# Substitutions in a minibinder against Thalassospira UPF0178 protein UF64_08985

Target sequence, possibly one domain of the protein: MNENTQNSRPRLLVDADACPVKAECERVAERHRIEMILVSNGGIRPSRNPLIKIVIVPPEPDAADDWIAENAKARDVIVTNDIPLASRGIEIGARVLKANGQEFTEANIGNALAGREIAAHMREVTGEQGRNASFTQKDRSKFSSALEVMVQAVLRG

Starting binder, 67 residues: QRREELERAYEEFRRRYPELARRLEGVSRREVYMALFLYRLVMRRYGGEPSEEAERELERLIEALLQ

Predicted structure:
């Protein structure tokens, strides 16, 4: 068996209904010719881009996150702000990048949980507060740069 | 297999801290996953051994999660 066949290329795994930086992810995936998996609860048509794969999940809470956590591999990059999904990804060995360009790591994810902000975070990621975060062009540029560096690193091994 | 590992972790958590696990009955699956992550984080901090310090910290974190 060929060693390169067993070291499949990394993928980008994204909850299509929650991610504010899908376009940036698509551009990086296209640049590096890696697959991007968009997980959605419906209504998304297949992309003409063969690198972009659509996975449809039931319209239940957490279905997209469960799919991502159950199917991620150690070379994948998960794009999410959601701490529960990030923690599951880290335990798999995948790398997890927030939309603001910061990486969730085992070393820093515990700091995100310190104090009394856990319930507020859970409400924020479920959309209970419903407000559009202040997400600037600077944030998009930081994310794009961080994702580029991360993908290059994962591709090198 | 990942489900089996997660189920084993939840069973261990429930055995060690049955009252805290009972407080998680009826919560969302996401809250259960977070509680398990918090449990593992606390166990790593305190060397994997039960202790009153670990229990107090885990209880505080679970209470914060459920608010």
């Amino acid at each position: 068996m060929n060693e390169n066949t067993q070291n499949s290329r990394p993928r980008l795994l994204v909850d299509a209904d929650a991610c504010p930086v899908k376009a940036e992810c698509e551009r990086v995936a296209e640049r590096h010719r890696i697959e991007m998996i968009l997980v959605s609860n419906g209504g998304i048509r297949p992309s003409r881009n063969p690198l972009i794969k659509i996975v449809i999940v039931p319209p239940e809470p957490d279905a997209a996150d469960d799919w991502i956590a159950e199917n991620a591999k150690a070379r994948d990059v998960i794009v999410t702000n959601d701490i529960p999904l990030a923690s599951r990804g880290i335990e798999i060995g995948a790398r997890v990048l927030k939309a603001n360009g910061q990486e969730f790591t085992e070393a820093n994810i515990g700091n995100a949980l310190a104090g009394r902000e856990i319930a507020a975070h859970m409400r924020e990621v479920t959309g209970e507060q419903g407000r559009n975060a202040s997400f600037t062009q600077k944030d998009r540029s930081k994310f794009s740069s961080a994702l580029e560096v991360m993908v290059q690193a994962v591709l090198r091994g | 297999q990942r489900r089996e590992e997660l189920e084993r972790a939840y069973e261990e958590f429930r055995r060690r801290y049955p009252e805290l696990a009972r407080r998680l009955e009826g919560v969302s699956r996401r809250e259960v996953y977070m509680a398990l992550f918090l449990y593992r984080l606390v166990m790593r901090r305190y060397g994997g051994e039960p202790s009153e310090e670990a229990e107090r910290e885990l209880e505080r974190l679970i209470e914060a999660l459920l608010q």

The site on UF64_08985 is mostly helical. The target's Ile83, Pro84, Ile109, Leu113, Ile118 and Met122 offer a nonpolar surface, while its Asp62, Asp65, Asp66, Glu70, Asp82, Glu91 and Glu106 supply negative charge. The binder meets both mainly through helix 3, with help from helices 1 and 4. Every structure and binding outcome here is computed, not measured.

## Met34Trp/Ala64Asp

What happens with a larger side chain on helix 3 and an acid on helix 4? Predicted binding is reduced. The binder's Met34 lies against target Ile83, Pro84, Leu113 and Met122, while its Ala64 only grazes the surface near target Ile118. The mutant cannot be placed reliably, so its contacts offer no explanation, and neither substitution can be blamed alone.

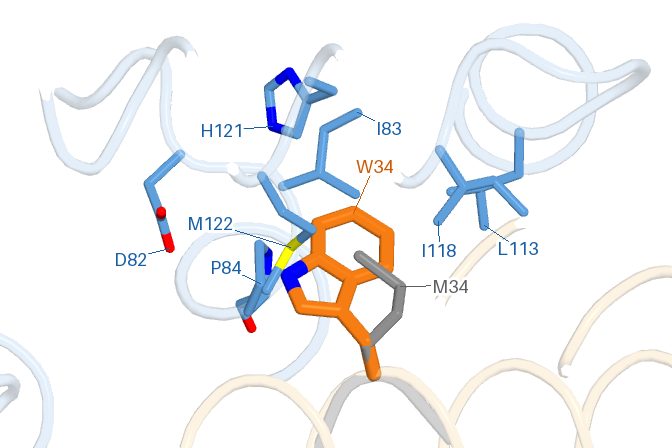
Met34Trp overlaid on the earlier pose, with the old side chain gray, the new one orange, and target residues including Ile83, Pro84 and Met122 blue. Each close-up shows one of several predicted models, with close polar atoms joined by dashes; the text goes by what most predictions agree on, which may be fewer bonds.

## Arg29Thr/Arg40Gln

How does the binder fare with two helix 3 arginines made neutral? The pair reduces predicted binding. Arg29 originally forms a salt bridge with target Asp66, and Arg40 with target Glu91. Threonine and glutamine can hydrogen-bond but carry no charge, so lost attraction is a likely cause, though the mutant's placement is uncertain.

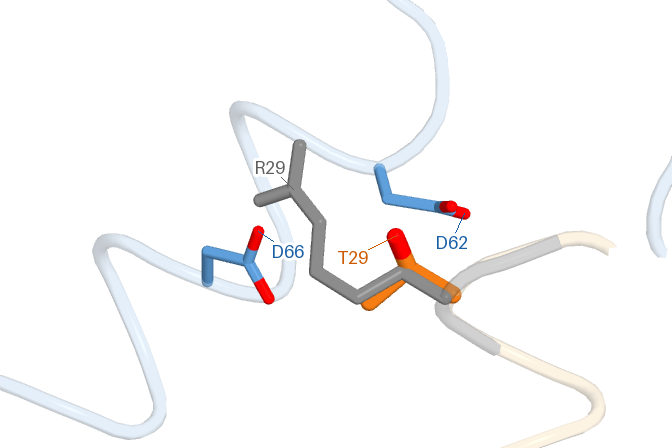
Arg29Thr on the earlier pose, beside target Asp62 and Asp66.

## Met34Tyr/Arg44Val

What do tyrosine and valine do at these helix 3 positions? They reduce predicted binding. Tyrosine brings a rigid ring and a hydroxyl to methionine's nonpolar surroundings, and valine cannot reproduce Arg44's salt bridge to target Glu106. Either could matter, and no dependable structure emerges to tell them apart.

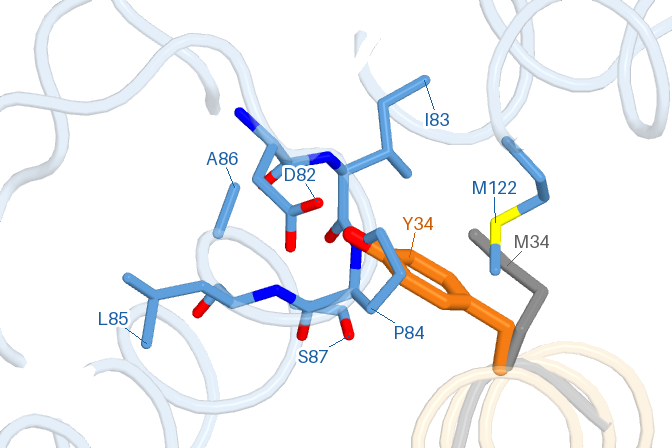
Met34Tyr on the earlier pose, near target Ile83, Pro84 and Met122.

## Arg3Thr/Arg30Phe

What follows when threonine enters helix 1 and phenylalanine enters helix 3? Predicted binding is reduced. In the starting binder, Arg3 pairs with target Glu70, and Arg30 with target Asp62, Asp65 and Asp82. The new arrangement is unresolved, but an uncharged ring is probably a poor partner for that cluster of acids.

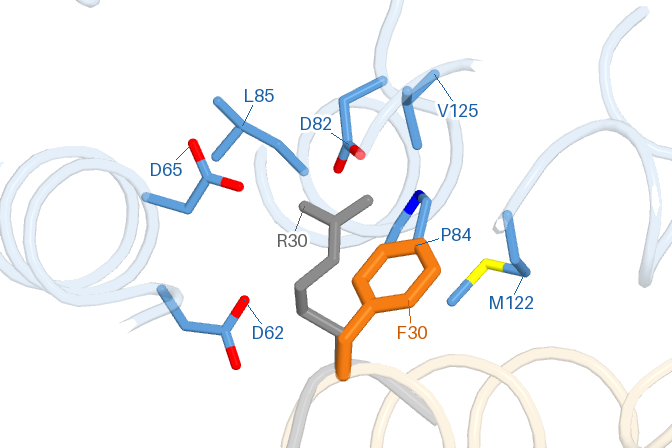
Arg30Phe on the earlier pose, among target Asp62, Asp65 and Asp82.

## Arg3Lys/Ala64Asp

How does lysine on helix 1 combine with aspartate on helix 4? Predicted binding is essentially unchanged, and the start remains the best design so far. Lysine keeps the charge that Arg3 presents to target Glu70, and Ala64 has little contact to lose. That may explain the tolerance, although the mutant has no trustworthy pose.

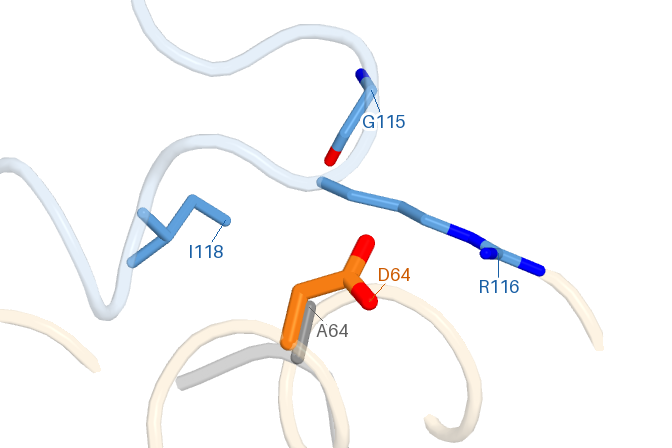
Ala64Asp on the earlier pose, near target Gly115, Arg116 and Ile118.

## Arg2Asp/Arg30Tyr

What if arginines on helices 1 and 3 become aspartate and tyrosine? The result is reduced predicted binding. The binder's Arg2 hydrogen-bonds to the backbone of target Glu70 and Ala72, which an aspartate side chain is ill equipped to do. Tyrosine also removes the charge facing the target's aspartate cluster. Both are plausible costs, but the new contacts cannot be assigned.

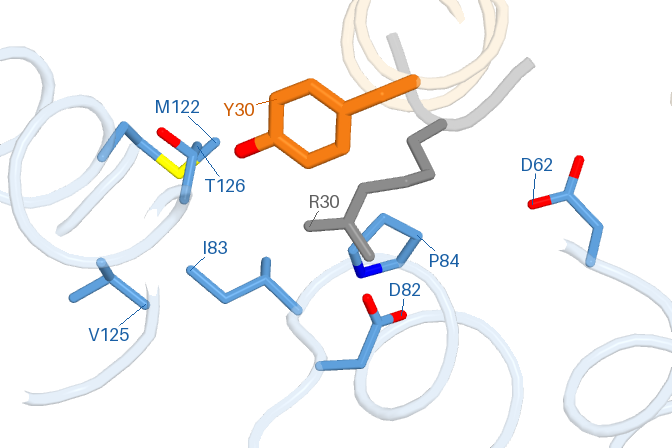
Arg30Tyr with target Asp62, Asp82 and Met122.

## Met34Trp/Leu41Phe

What comes of placing two aromatic residues on helix 3? Predicted binding is improved, and both are carried forward. Trp34 keeps methionine's contacts with target Ile83, Pro84 and Met122, and trades Leu113 for Ile118 and His121. Where Leu41 merely brushes target Gly110, Phe41 rests on target Ile109 and Leu113.

Fuller coverage of the nonpolar surface seems to outweigh losses elsewhere, including the salt bridge from binder Arg29 to target Asp66. Since Met34Trp/Ala64Asp reduces predicted binding, the credit belongs to this combination and cannot go to tryptophan alone.

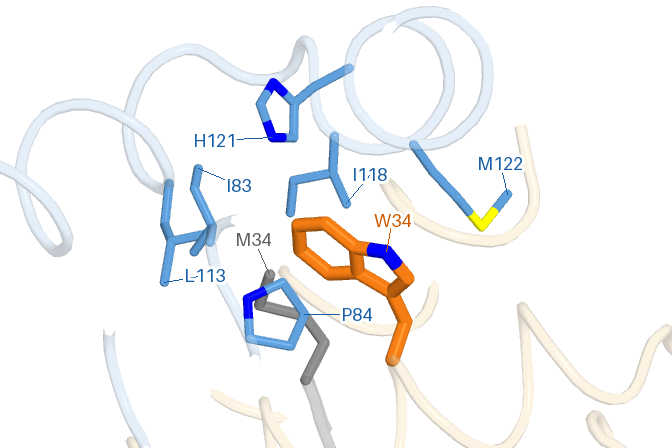
Met34Trp with target Ile83, Pro84, Ile118, His121 and Met122.

## Arg2Tyr/Ala64Asp

How does this new design respond to tyrosine on helix 1 and aspartate on helix 4? The pair improves predicted binding and joins the best design so far. Like Arg2, Tyr2 touches target Ala69 and Glu70, but it leans on target Arg88 in place of Ile92, and its backbone hydrogen-bonds to Glu70.

Asp64 retains alanine's contact with target Ile118, reaches target Arg116, and hydrogen-bonds to the backbone of target Glu117 and Ile118. A short carboxylate suits the exposed backbone NH groups at the start of a helix. Earlier mutants with Asp64 show no gain, so any benefit probably depends on the rest of the interface.

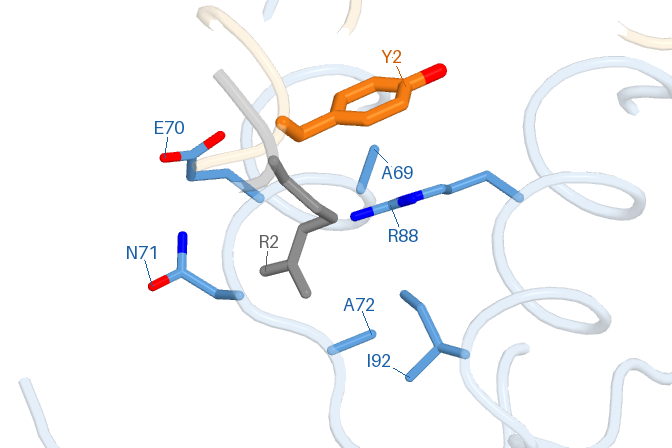
Arg2Tyr with target Ala69, Glu70, Arg88 and Ile92.

## Phe37Ile/Arg40Lys

What is the effect of two helix 3 substitutions that each preserve chemical class? Predicted binding is sharply reduced. The binder's Phe37 spans target Ile83, Pro84, Ser87 and Leu113, and its Arg40 pairs with target Glu91. No reliable complex is found, but isoleucine may lack the ring's breadth, and lysine the arginine's reach.

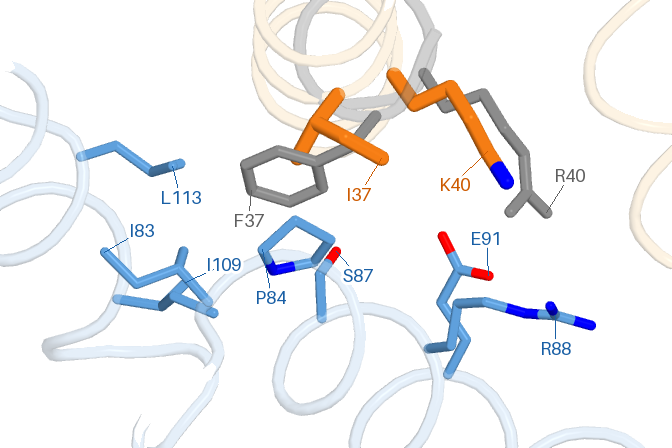
Phe37Ile/Arg40Lys with target Ile83, Pro84, Ser87, Glu91 and Leu113.

## Phe37Lys/Arg60Trp

What happens when helix 3 gains a charge and helix 4 loses one? There is a large reduction in predicted binding, and the binder's position becomes uncertain. Lysine would put a charge into Phe37's largely nonpolar setting. That cost may exceed any relief from removing binder Arg60, which sits near the like-charged target Arg116.

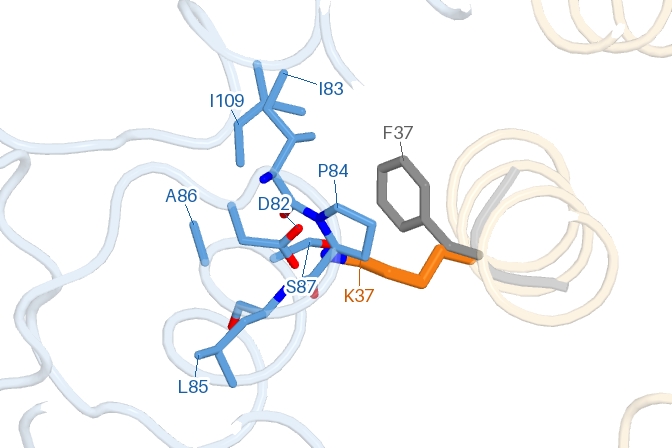
Phe37Lys on the earlier pose, near target Ile83, Pro84 and Ser87.

## Glu5Asp/Leu61Val

Does trimming one carbon each from side chains on helices 1 and 4 matter? It greatly reduces predicted binding. The binder's Glu5 forms a salt bridge with target Arg88, and its Leu61 sits against target Leu113 and Ile118. Shorter side chains may fail to reach these partners, though there is no credible pose to confirm it.

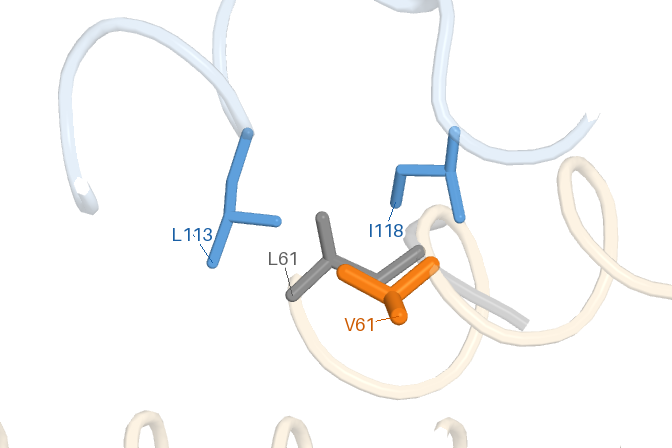
Leu61Val on the earlier pose, beside target Leu113 and Ile118.

## Glu31Ile/Asp64Ala

What if acids on helices 3 and 4 become nonpolar? Predicted binding is strongly reduced. Ile31 preserves glutamate's contact with target Met122, but Ala64 touches only target Gly115 and gives up the hydrogen bonds to the target backbone. The binder's Tyr2 and Arg30 lose contacts too. Removing Asp64 looks the likelier cause, although it is not tested alone.

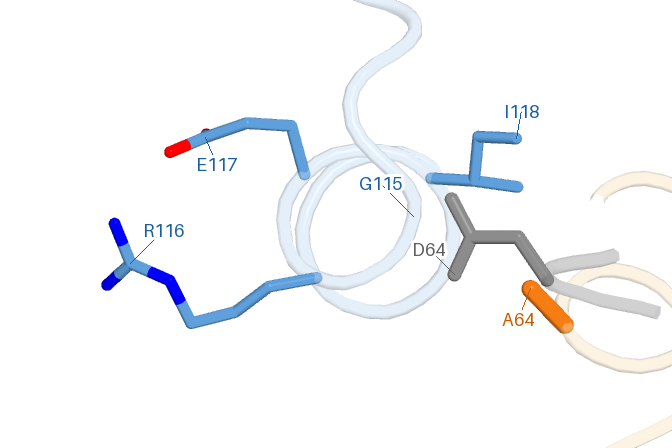
Asp64Ala with target Gly115, Arg116, Glu117 and Ile118.

## Leu61Ala/Asp64Glu

How does helix 4 take one shorter and one longer side chain? Predicted binding is much reduced, leaving no well-defined complex. Alanine probably cannot cover target Leu113 and Ile118 as Leu61 does. Glutamate keeps Asp64's charge, but its extra carbon may misalign the carboxylate with the target backbone.

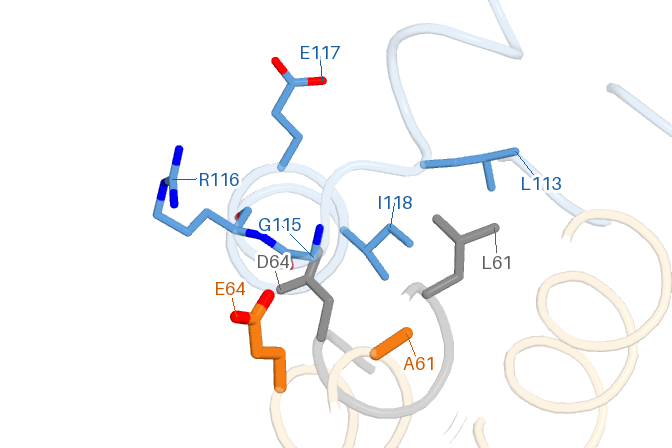
Leu61Ala/Asp64Glu with target Leu113, Arg116, Glu117 and Ile118.

## Arg30Tyr/Glu31Asp

What results from changing these neighbors on helix 3? Together they reduce predicted binding substantially. In the best design so far, Arg30 bridges the target's aspartates and lies along target Met122 and Thr126, while Glu31 also touches Met122. Lost charge pairing is a reasonable explanation, though the mutant's geometry is unknown and the shorter acid may contribute.

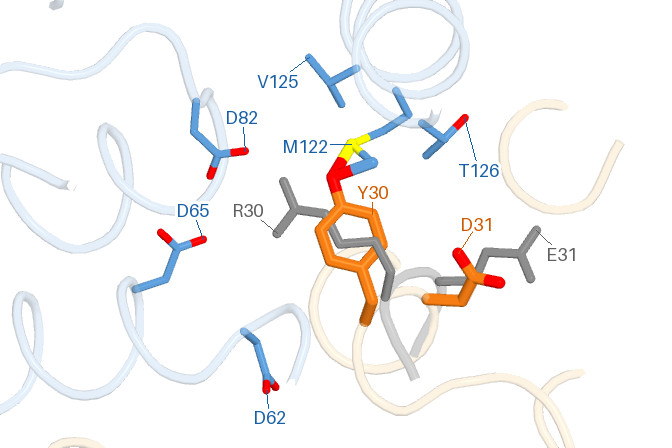
Arg30Tyr/Glu31Asp with target Asp62, Asp65, Asp82 and Met122.

## Tyr2His/Arg30Tyr

And if the same helix 3 tyrosine comes with histidine on helix 1? Again predicted binding is greatly reduced, with no secure placement. Histidine's smaller ring may fit less well than Tyr2 against target Ala69, Glu70 and Arg88. Still, every mutant with an aromatic residue at binder position 30 loses ground, which points to the missing arginine.

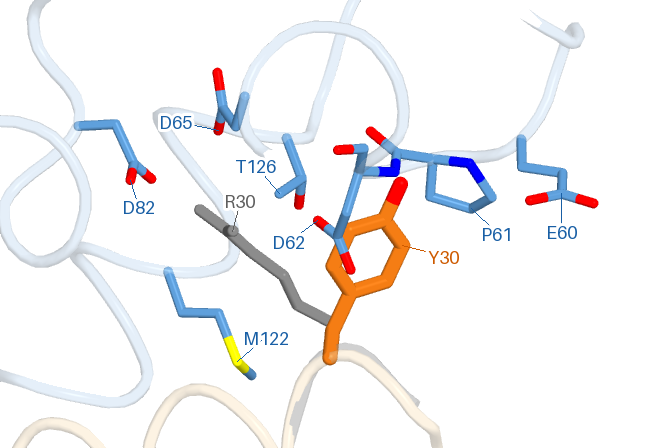
Arg30Tyr on the earlier pose, near target Asp62, Asp65 and Asp82.

## Arg3His/Leu65Phe

What do new rings on helices 1 and 4 bring? Predicted binding is reduced by a wide margin. His3 still hydrogen-bonds to target Glu70, and Phe65 meets target Ile118 and Met122 just as leucine does, so the local contacts explain little. Elsewhere, binder Tyr2 and Asp64 lose hydrogen bonds to target Glu70 and Glu117, respectively, suggesting that the rings disturb the wider fit.

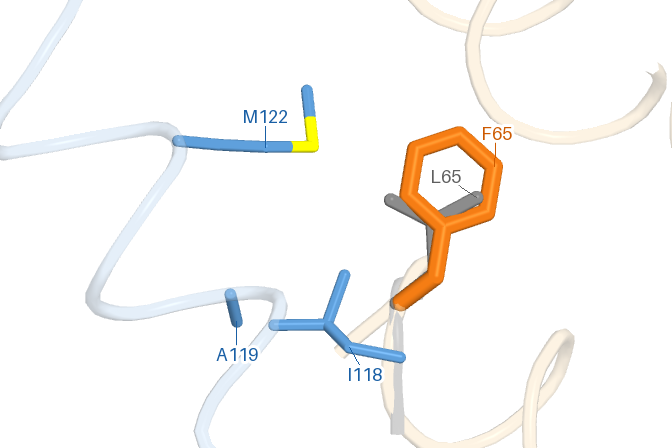
Leu65Phe with target Ile118, Ala119 and Met122.

## Gln1Ser/Arg3Lys

How do serine and lysine fare at the binder's amino terminus? Predicted binding is improved, and both are kept. Ser1, like glutamine, only skims target Glu70, and Lys3 keeps arginine's backbone hydrogen bond to that residue. The binder's Arg29 gains a salt bridge with target Asp62, which may help, but contacts at the substituted positions do not explain the gain.

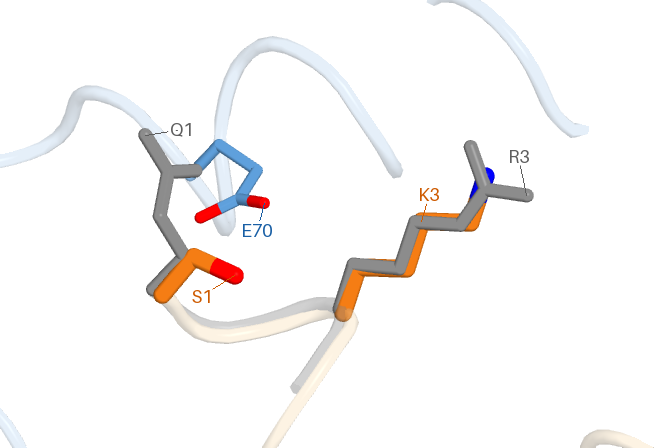
Gln1Ser/Arg3Lys beside target Glu70.

## Glu31Trp/Trp34Ile

What if helix 3 carries its tryptophan one turn earlier, with isoleucine in the vacated position? This severely reduces predicted binding. Isoleucine is unlikely to match Trp34's spread across target Ile83, Pro84, Ile118, His121 and Met122, and Trp31 might crowd Met122. Without a reliable pose, both ideas remain tentative.

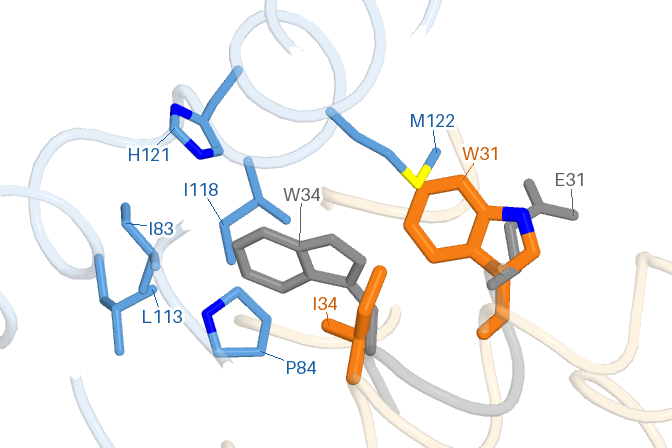
Glu31Trp/Trp34Ile on the earlier pose, near target Ile83, Ile118, His121 and Met122.

## The resulting design

The best design overall carries Gln1Ser/Arg2Tyr/Arg3Lys/Met34Trp/Leu41Phe/Ala64Asp. Its predicted binding is greatly improved over the start, and its interface is modelled with confidence.

Final sequence: SYKEELERAYEEFRRRYPELARRLEGVSRREVYWALFLYRFVMRRYGGEPSEEAERELERLIEDLLQ

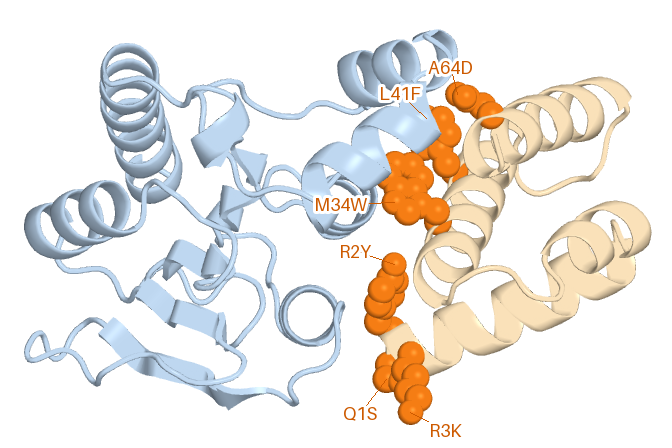
The final complex, with the target pale blue, the binder pale orange, and side chains that differ from the start as orange spheres.

## What this target wants from a binder

The predictions favor broad nonpolar coverage of target Ile83, Pro84, Ile109, Leu113, Ile118 and Met122. The binder supplies it through aromatic Trp34, Phe37 and Phe41, supported by leucines at 38, 61 and 65.

Around this core, they favor binder arginines at 29 and 30 for the target's aspartates, at 40 for target Glu91, and at 44 for target Glu106. On helix 4, a short acid at 64 suits the backbone of target Glu117 and Ile118. On helix 1, Tyr2 and Glu5 engage target Arg88, while the backbones of Tyr2 and Lys3 meet target Glu70.

The predictions disfavor mutants that neutralize the helix 3 arginines, shrink or charge the nonpolar core, or replace Asp64 once its hydrogen bonds are in place. Neither added bulk nor similar chemistry guarantees a good fit. Because every mutant combines two substitutions, these preferences are inferences, best judged in the context of the whole interface.